# Editing a minibinder against a thioredoxin-like protein

The starting design is a 90-residue minibinder that rests mainly on its third helix, with support from its first helix and a loop. Its target is a thioredoxin-like fold domain-containing protein from Rhodocyclales. All structures and binding effects described here are computed, not measured.

Target sequence: MVRKVAAILACVPMALSAAPPMQPKAMETLPQATNLARDAATMREKRMPMLVLYSQHGCHFCATARSYLAPMAAAEIRGRHVLFRQIDIDSDAGLVDFSGTQSSHRAVAKAQKASFTPTVRLFDADGRAIGEDIVGLRLEDFYGLYVDNAIAQARRHMGASD

Starting design: QMSKSEEVFERFVEELKQLIEKLEKGELKEEEIEKFIESMSREFKKNGVNESDAIQILFIIGVHFEKKNGKENFNFQYYLEIIKKAFEEQ

The two are predicted to dock like this:
């Protein structure tokens, strides 16, 4: 457990009421994962990592995580330095895995040992995790900073230019 | 319009804020933590709030408790079992 205690509660109020009237965009989404093998080809071509948000239905802190991640994903429309995808660990929707095998969101998340939501994980083009997972919202209002740092580390791992 | 699950979630987050304030003032009794976890878990299960939200709230309580009272004094596993049992039952 991390020692930055006060910021966890502040994260929760930002989702509900603690921050000045800036509210997370309700029902913001990330692109659903559909084909990780095809995504991996793009990642290799452009030397960019993938950021996966593991989510599930009925998870309100997942909506909080999306409020930080969706604006980052939207800002990447033309710059394309990170590929953002959502995997719903409780969904039987189809998903081609990194090996090119037809599977489902549930099965892929299970194989990747992603059982807690929200969780953020960075991947290289071989489907290997880069760095540590960001499990939950961590402990403070600095969720966006933790995500930015993880992206920066992953981009360096991929050999991407700044 | 908020869904029922959103209403229940937000109510318990507001109660969490009050619980944390009492904890930080040294005014919180441990039985209040247990009662909060039991009530939250029951209402979350009943109203379709995911177990992961309950566990995240438990982590928040634990971090604040350890800051106030030291690292080895919070029985996370005890409260986690309360959450898990509530989500296994009807």
């Amino acid at each position: 457990m991390v020692r930055k205690v006060a910021a966890i509660l502040a994260c929760v109020p930002m989702a509900l009421s603690a921050a000045p009237p800036m509210q997370p965009k309700a029902m913001e989404t990330l692109p659903q994962a559909t084909n990780l093998a095809r995504d991996a080809a793009t990642m290799r071509e452009k030397r960019m990592p993938m950021l996966v948000l593991y989510s599930q239905h009925g998870c309100h802190f997942c909506a909080t995580a999306r409020s930080y991640l969706a604006p980052m994903a939207a800002a990447e429309i033309r710059g394309r330095h990170v590929l953002f995808r959502q995997i719903d660990i409780d969904s039987d929707a189809g998903l081609v895995d990194f090996s090119g095998t037809q599977s489902s969101h549930r099965a892929v998340a299970k194989a990747q040992k992603a059982s807690f939501t929200p969780t953020v994980r960075l991947f290289d083009a071989d489907g290997r995790a880069i760095g540590e997972d960001i499990v939950g919202l961590r402990l403070e209002d600095f969720y966006g900073l933790y995500v930015d740092n993880a992206i920066a580390q992953a981009r360096r791992h991929m050999g991407a230019s700044d | 319009q908020m869904s029922k699950s959103e209403e229940v979630f937000e109510r318990f987050v507001e109660e969490l804020k009050q619980l944390i304030e009492k904890l930080e003032k040294g005014e919180l009794k441990e039985e209040e933590i247990e009662k909060f976890i039991e009530s939250m878990s029951r209402e979350f299960k009943k109203n379709g709030v995911n177990e992961s939200d309950a566990i995240q709230i438990l982590f928040i309580i634990g971090v604040h408790f350890e800051k106030k009272n030291g690292k080895e004094n919070f029985n996370f596993q005890y409260y986690l079992e309360i959450i898990k049992k509530a989500f296994e039952e009807q």

The binder gathers around a target loop, Q56 to C59, and the helical residues that follow, H60 and F61. Its third helix also reaches the target loops carrying F116, T117, L137 and L139, and touches target V5 and I8. Both chains have a Q56, so the chain matters whenever that residue is named.

Every edit is to the binder. Each variant is made from and compared with the parent sequence, meaning the best design so far.

## 1. F59->M

Binder F59, in the third helix, only grazes target F116. With methionine here, predicted affinity decreases sharply, and the variant has no reliable placement on the target. So marginal a contact does not explain so large a loss. The edit is dropped.

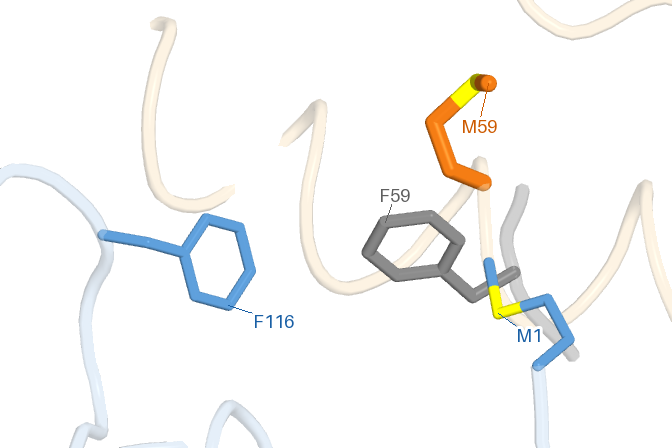
F59->M near target M1 and F116, with the old side chain in gray, the new one in orange and target residues in blue. The close-ups each come from a single predicted structure, whose polar contacts are dashed; only those that persist from model to model count as bonds in the text.

## 2. Q56->S

Binder Q56, also in the third helix, lies against target F61 and hydrogen-bonds to the backbone of target L137. The serine variant is predicted to bind far more weakly, and no clear binding mode emerges. Serine is polar too, but probably too short to span those two parts of the target. Glutamine stays.

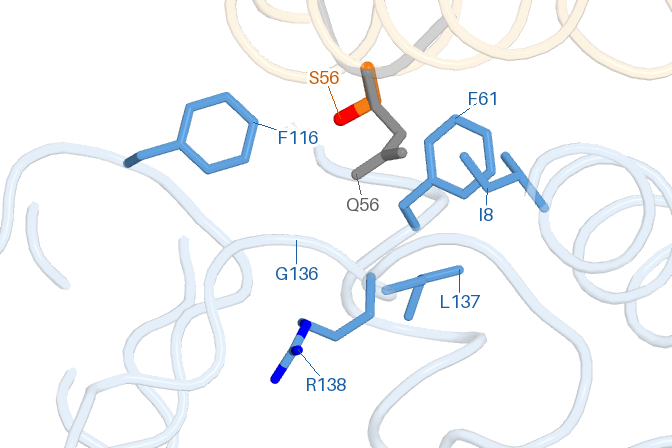
Binder Q56->S with target F61, F116 and G136 to R138.

## 3. N50->V

Binder N50 sits in the loop before the third helix, packed against target Q56, G58 and C59. It hydrogen-bonds to target Q56 and to the backbone of H57, and its own backbone pairs with that of G58. Valine is predicted to strengthen binding greatly, and this variant becomes the parent sequence.

The binder shifts, and V50 keeps the packing without the hydrogen bonds. Burying a polar group means stripping away its water, a cost that hydrogen bonds do not always repay. A compact nonpolar side chain may therefore fit this loop more economically.

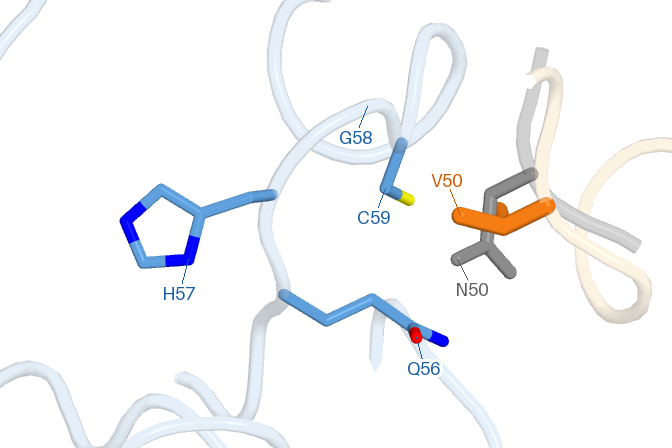
N50->V against the target loop from Q56 to C59.

## 4. D53->Q

Binder D53, early in the third helix, nestles against target C59, H60 and F61. It hydrogen-bonds to the backbone of H60 and F61 and, in the current parent sequence, to the H60 side chain. Glutamine is predicted to be strongly deleterious, leaving the binder's position uncertain. Its extra carbon probably carries the polar tip past the backbone groups that aspartate meets. The edit is set aside.

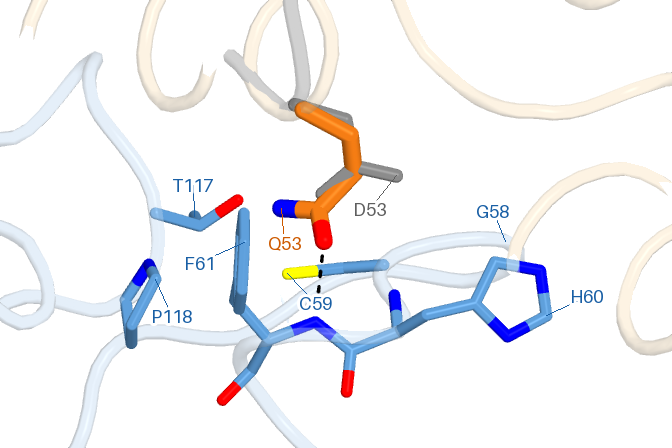
D53->Q beside target G58 to F61, T117 and P118.

## 5. F9->D

From the first helix, binder F9 rests on target H60 and F61. Aspartate is predicted to weaken binding severely, and the modelled complex is no longer well defined. A small charged group is likely a poor substitute for a broad nonpolar face against two rings. F9 is retained.

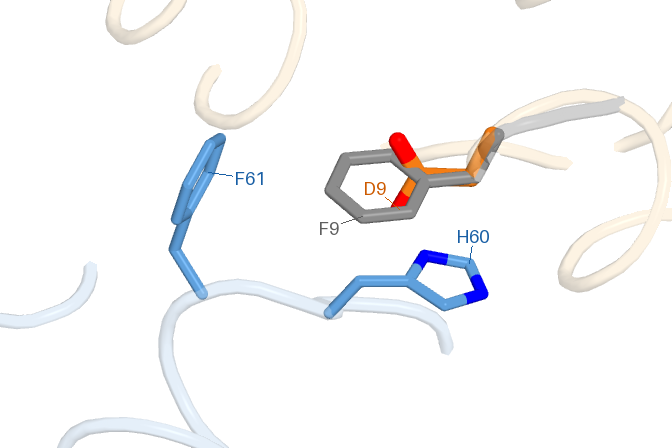
F9->D next to target H60 and F61.

## 6. D53->N

This edit keeps the shape of binder D53, which holds target C59, H60 and F61, but removes its charge. It is predicted to be neutral, so the parent sequence stays.

N53 still hydrogen-bonds to the backbone of target H60 and F61 and packs against C59 and F61, but loses the H60 side chain. Binder S5 now hydrogen-bonds to H60, binder E6 leans on it, and the backbone of binder V50 pairs with target G58. These gains may offset the loss, and the result suggests that length and shape matter more than charge at position 53.

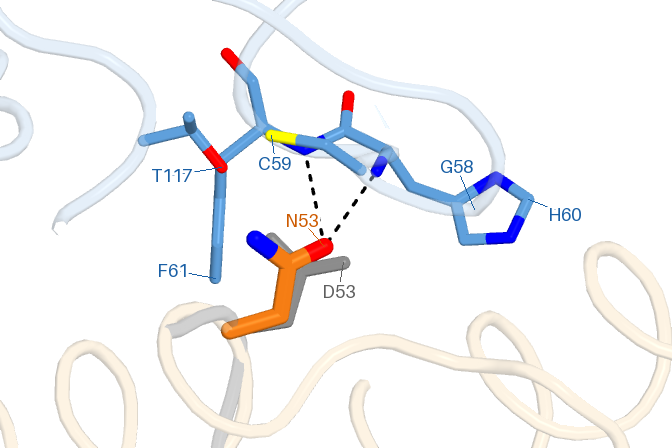
D53->N with target G58 to F61 and T117.

## 7. S3->T, S5->A and F9->H

Binder S3 has no lasting target contact, S5 brushes target H60, and F9 covers target H60 and F61. Together, the edits are predicted to weaken binding greatly, with no dependable docking, and none is kept. Putting a smaller, more polar ring at position 9 is a plausible cause, but the three effects cannot be separated.

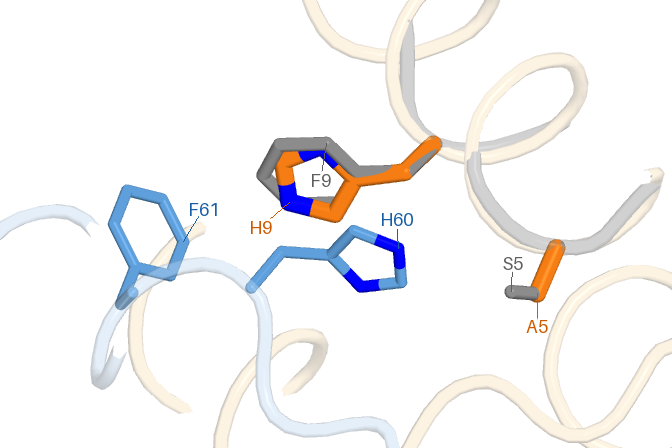
F9->H and S5->A near target H60 and F61.

## 8. S5->M, D53->Y and Q56->I

Binder S5 lies at the edge of target H60, while binder D53 and Q56 bond to the target backbone at H60, F61 and L137. Predicted affinity decreases steeply, and the variant finds no convincing position. Tyrosine may be too bulky for the aspartate's site, and the isoleucine side chain cannot hydrogen-bond, though neither is tested alone. The parent sequence is unchanged.

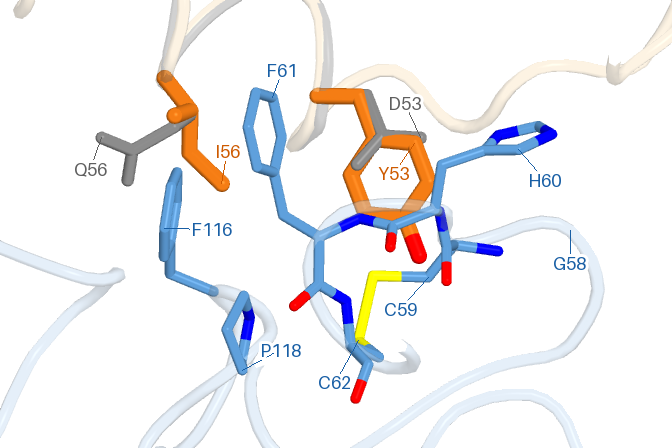
Binder D53->Y and Q56->I with target G58 to C62, F116 and P118.

## 9. F9->Y, S52->N and D53->Q

Binder F9 and D53 both meet target H60 and F61, and binder S52 touches target F116 and hydrogen-bonds to the T117 backbone. The combination is predicted to be highly deleterious, lacks a credible binding mode and is discarded. D53->Q alone already gives a large loss, so little can be learned about the other two edits.

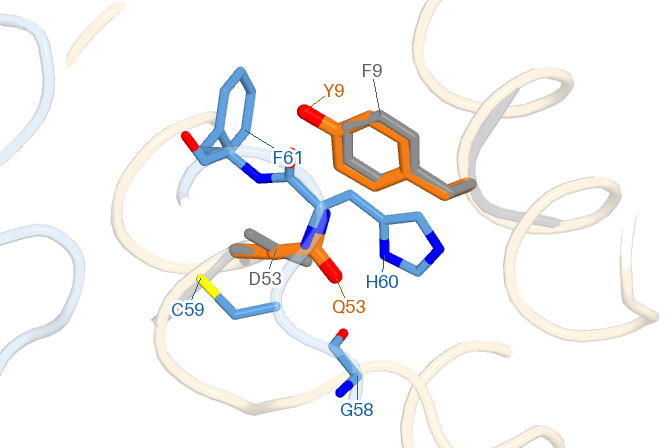
D53->Q and F9->Y alongside target G58 to F61.

## 10. D53->K

Lysine reverses the charge of binder D53 where it meets the backbone of target H60 and F61. This variant is predicted to bind much more weakly, and its placement is unresolved. Backbone NH groups at the start of a helix favor a hydrogen-bond acceptor, so a long, positively charged donor is probably mismatched. Aspartate remains.

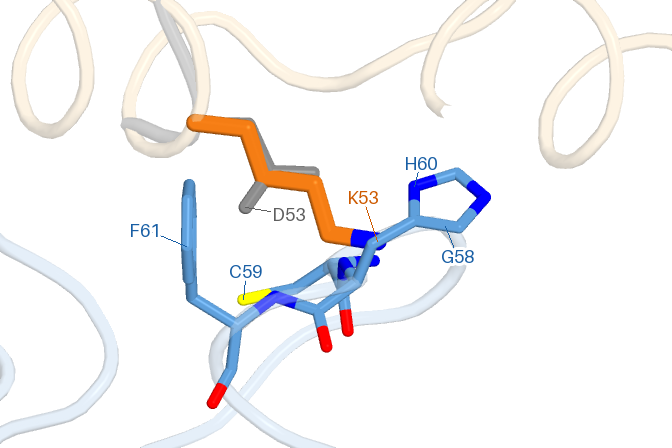
D53->K by target G58 to F61.

## 11. D53->I

Here a branched hydrocarbon replaces binder D53 and its polar contacts with target H60 and F61. Isoleucine is predicted to weaken binding drastically and is not adopted. The binder is modelled in a different position, with I53 against target D148 and N149. Without an acceptor for the target backbone, the original arrangement apparently loses its anchor.

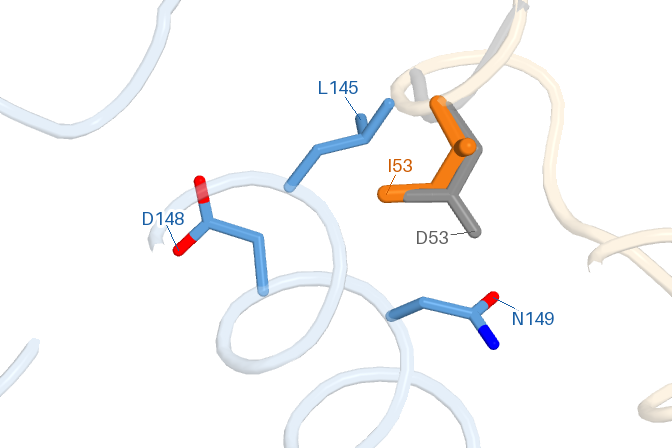
D53->I with target L145, D148 and N149.

## 12. D53->E

Glutamate preserves the charge of binder D53 but adds a carbon to the side chain that meets target C59, H60 and F61. Predicted affinity decreases by a wide margin, no trustworthy complex is obtained, and the edit is dropped. Since asparagine is tolerated while glutamate and glutamine are not, the site appears to demand a short reach.

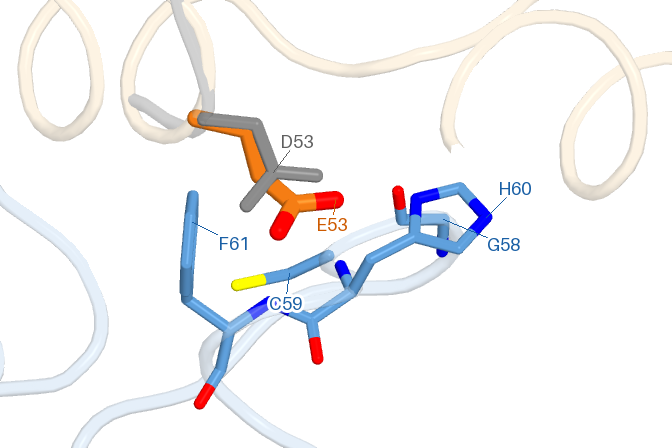
D53->E facing target G58 to F61.

## 13. E6->D

Binder E6, in the first helix, makes only glancing contact with target H60. Shortening it to aspartate is predicted to be beneficial, and the variant becomes the parent sequence.

The binder adjusts its position, and D6 hydrogen-bonds to H60. The shorter, less flexible side chain probably presents its carboxylate at a better distance from the histidine. The same two acids thus differ at both positions 6 and 53, however conservative the swap looks.

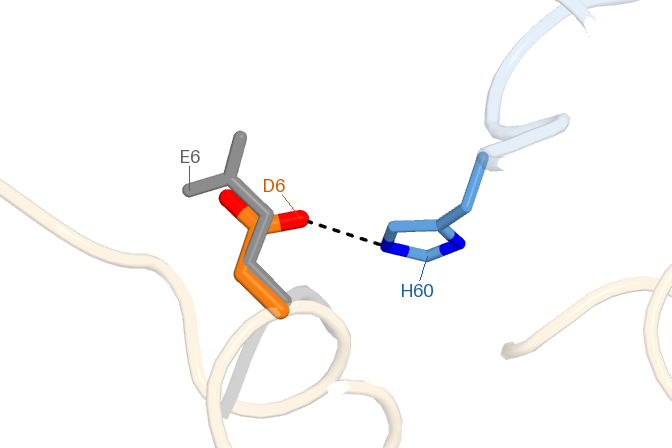
E6->D and target H60.

## 14. D53->Y, Q56->M and K67->A

Binder D53 holds target H60 and F61. Binder Q56 now packs against target L137 as well as F61, still bonding to the L137 backbone, while binder K67 makes no persistent contact. The variant is predicted to bind far more weakly and has no settled orientation. Losing the backbone bonds from positions 53 and 56 is a likely reason, though the blame cannot be divided. All three edits are left behind.

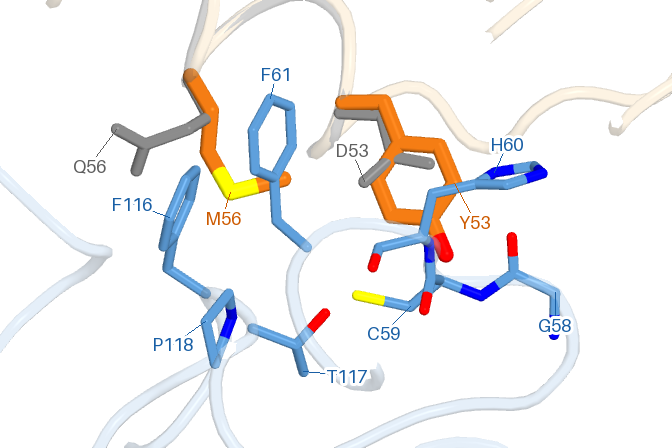
Binder D53->Y and Q56->M with target G58 to F61 and F116 to P118.

## 15. D6->S, F9->M and S52->A

Binder D6 hydrogen-bonds to target H60, and F9 covers H60 and F61. Binder S52 touches target F116 and, in this parent sequence, hydrogen-bonds to target Q56 and to both the side chain and backbone of T117. These edits are predicted to weaken binding and are not kept.

S6 only skims H60, M9 keeps H60 but loses F61, and A52 keeps F116 without any hydrogen bonds. Binder F59 now packs against F116, which apparently does not compensate for the combined losses.

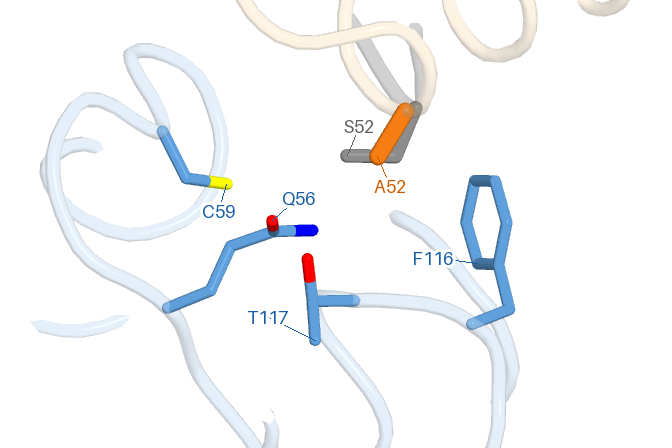
S52->A among target Q56, C59, F116 and T117.

## 16. S52->H, F59->M and V63->A

All three positions lie in the binder's third helix. S52 bonds to target Q56 and T117 and touches F116, F59 has no steady partner, and V63 rests on target L139. Predicted affinity increases, making this variant the parent sequence.

The binder shifts again. H52 keeps the serine's contacts and adds a hydrogen bond to the backbone of target S115, M59 packs against F116, and A63 nearly lets go of L139. Histidine's longer reach may help, but no edit can be credited alone. F59->M by itself is predicted to be strongly deleterious in the starting design, so its effect probably depends on the surrounding sequence.

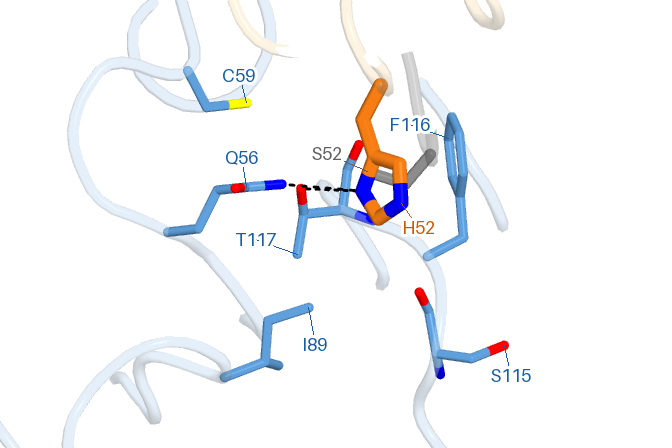
S52->H with target Q56, C59, I89 and S115 to T117.

## 17. E10->N

Binder E10, in the first helix, has no sustained contact with the target. Asparagine is predicted to be neutral. N10 finds no partner either, which likely explains the lack of effect, and the parent sequence stands.

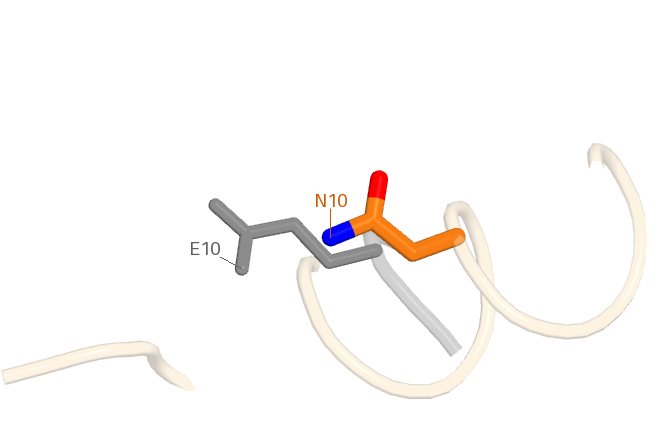
E10->N, with no target residue close enough to be drawn.

## The final design and what the target favors

The best design overall is variant 16, which carries E6->D, N50->V, S52->H, F59->M and V63->A. It is predicted to bind far more tightly than the starting design, and its modelled interface is well defined.

Final design: QMSKSDEVFERFVEELKQLIEKLEKGELKEEEIEKFIESMSREFKKNGVVEHDAIQILMIIGAHFEKKNGKENFNFQYYLEIIKKAFEEQ

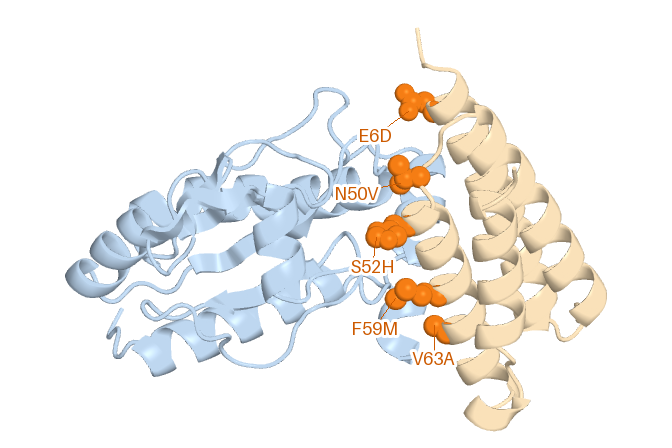
The whole final complex, with the target in pale blue, the binder in pale orange and side chains that differ from the start as orange spheres.

The predictions favor a binder that surrounds target H60 and F61. Binder position 53 needs a short hydrogen-bond acceptor for their backbone, either aspartate or asparagine. Phenylalanine at position 9 covers both rings, aspartate at 6 bonds to H60, and binder V49, I57 and I60 complete the packing. Glutamine at binder position 56 links target F61 to the L137 backbone.

Against the target loop from Q56 to C59, the predictions prefer valine to asparagine at position 50. Around target S115 to T117, they support histidine at 52, with binder I55 and M59 on F116, although H52 and M59 are favored only as a set with A63.

The changes to avoid, by these predictions, are a longer, bulkier or nonpolar residue at binder position 53, a small charged one at 9, and a short one such as serine at 56.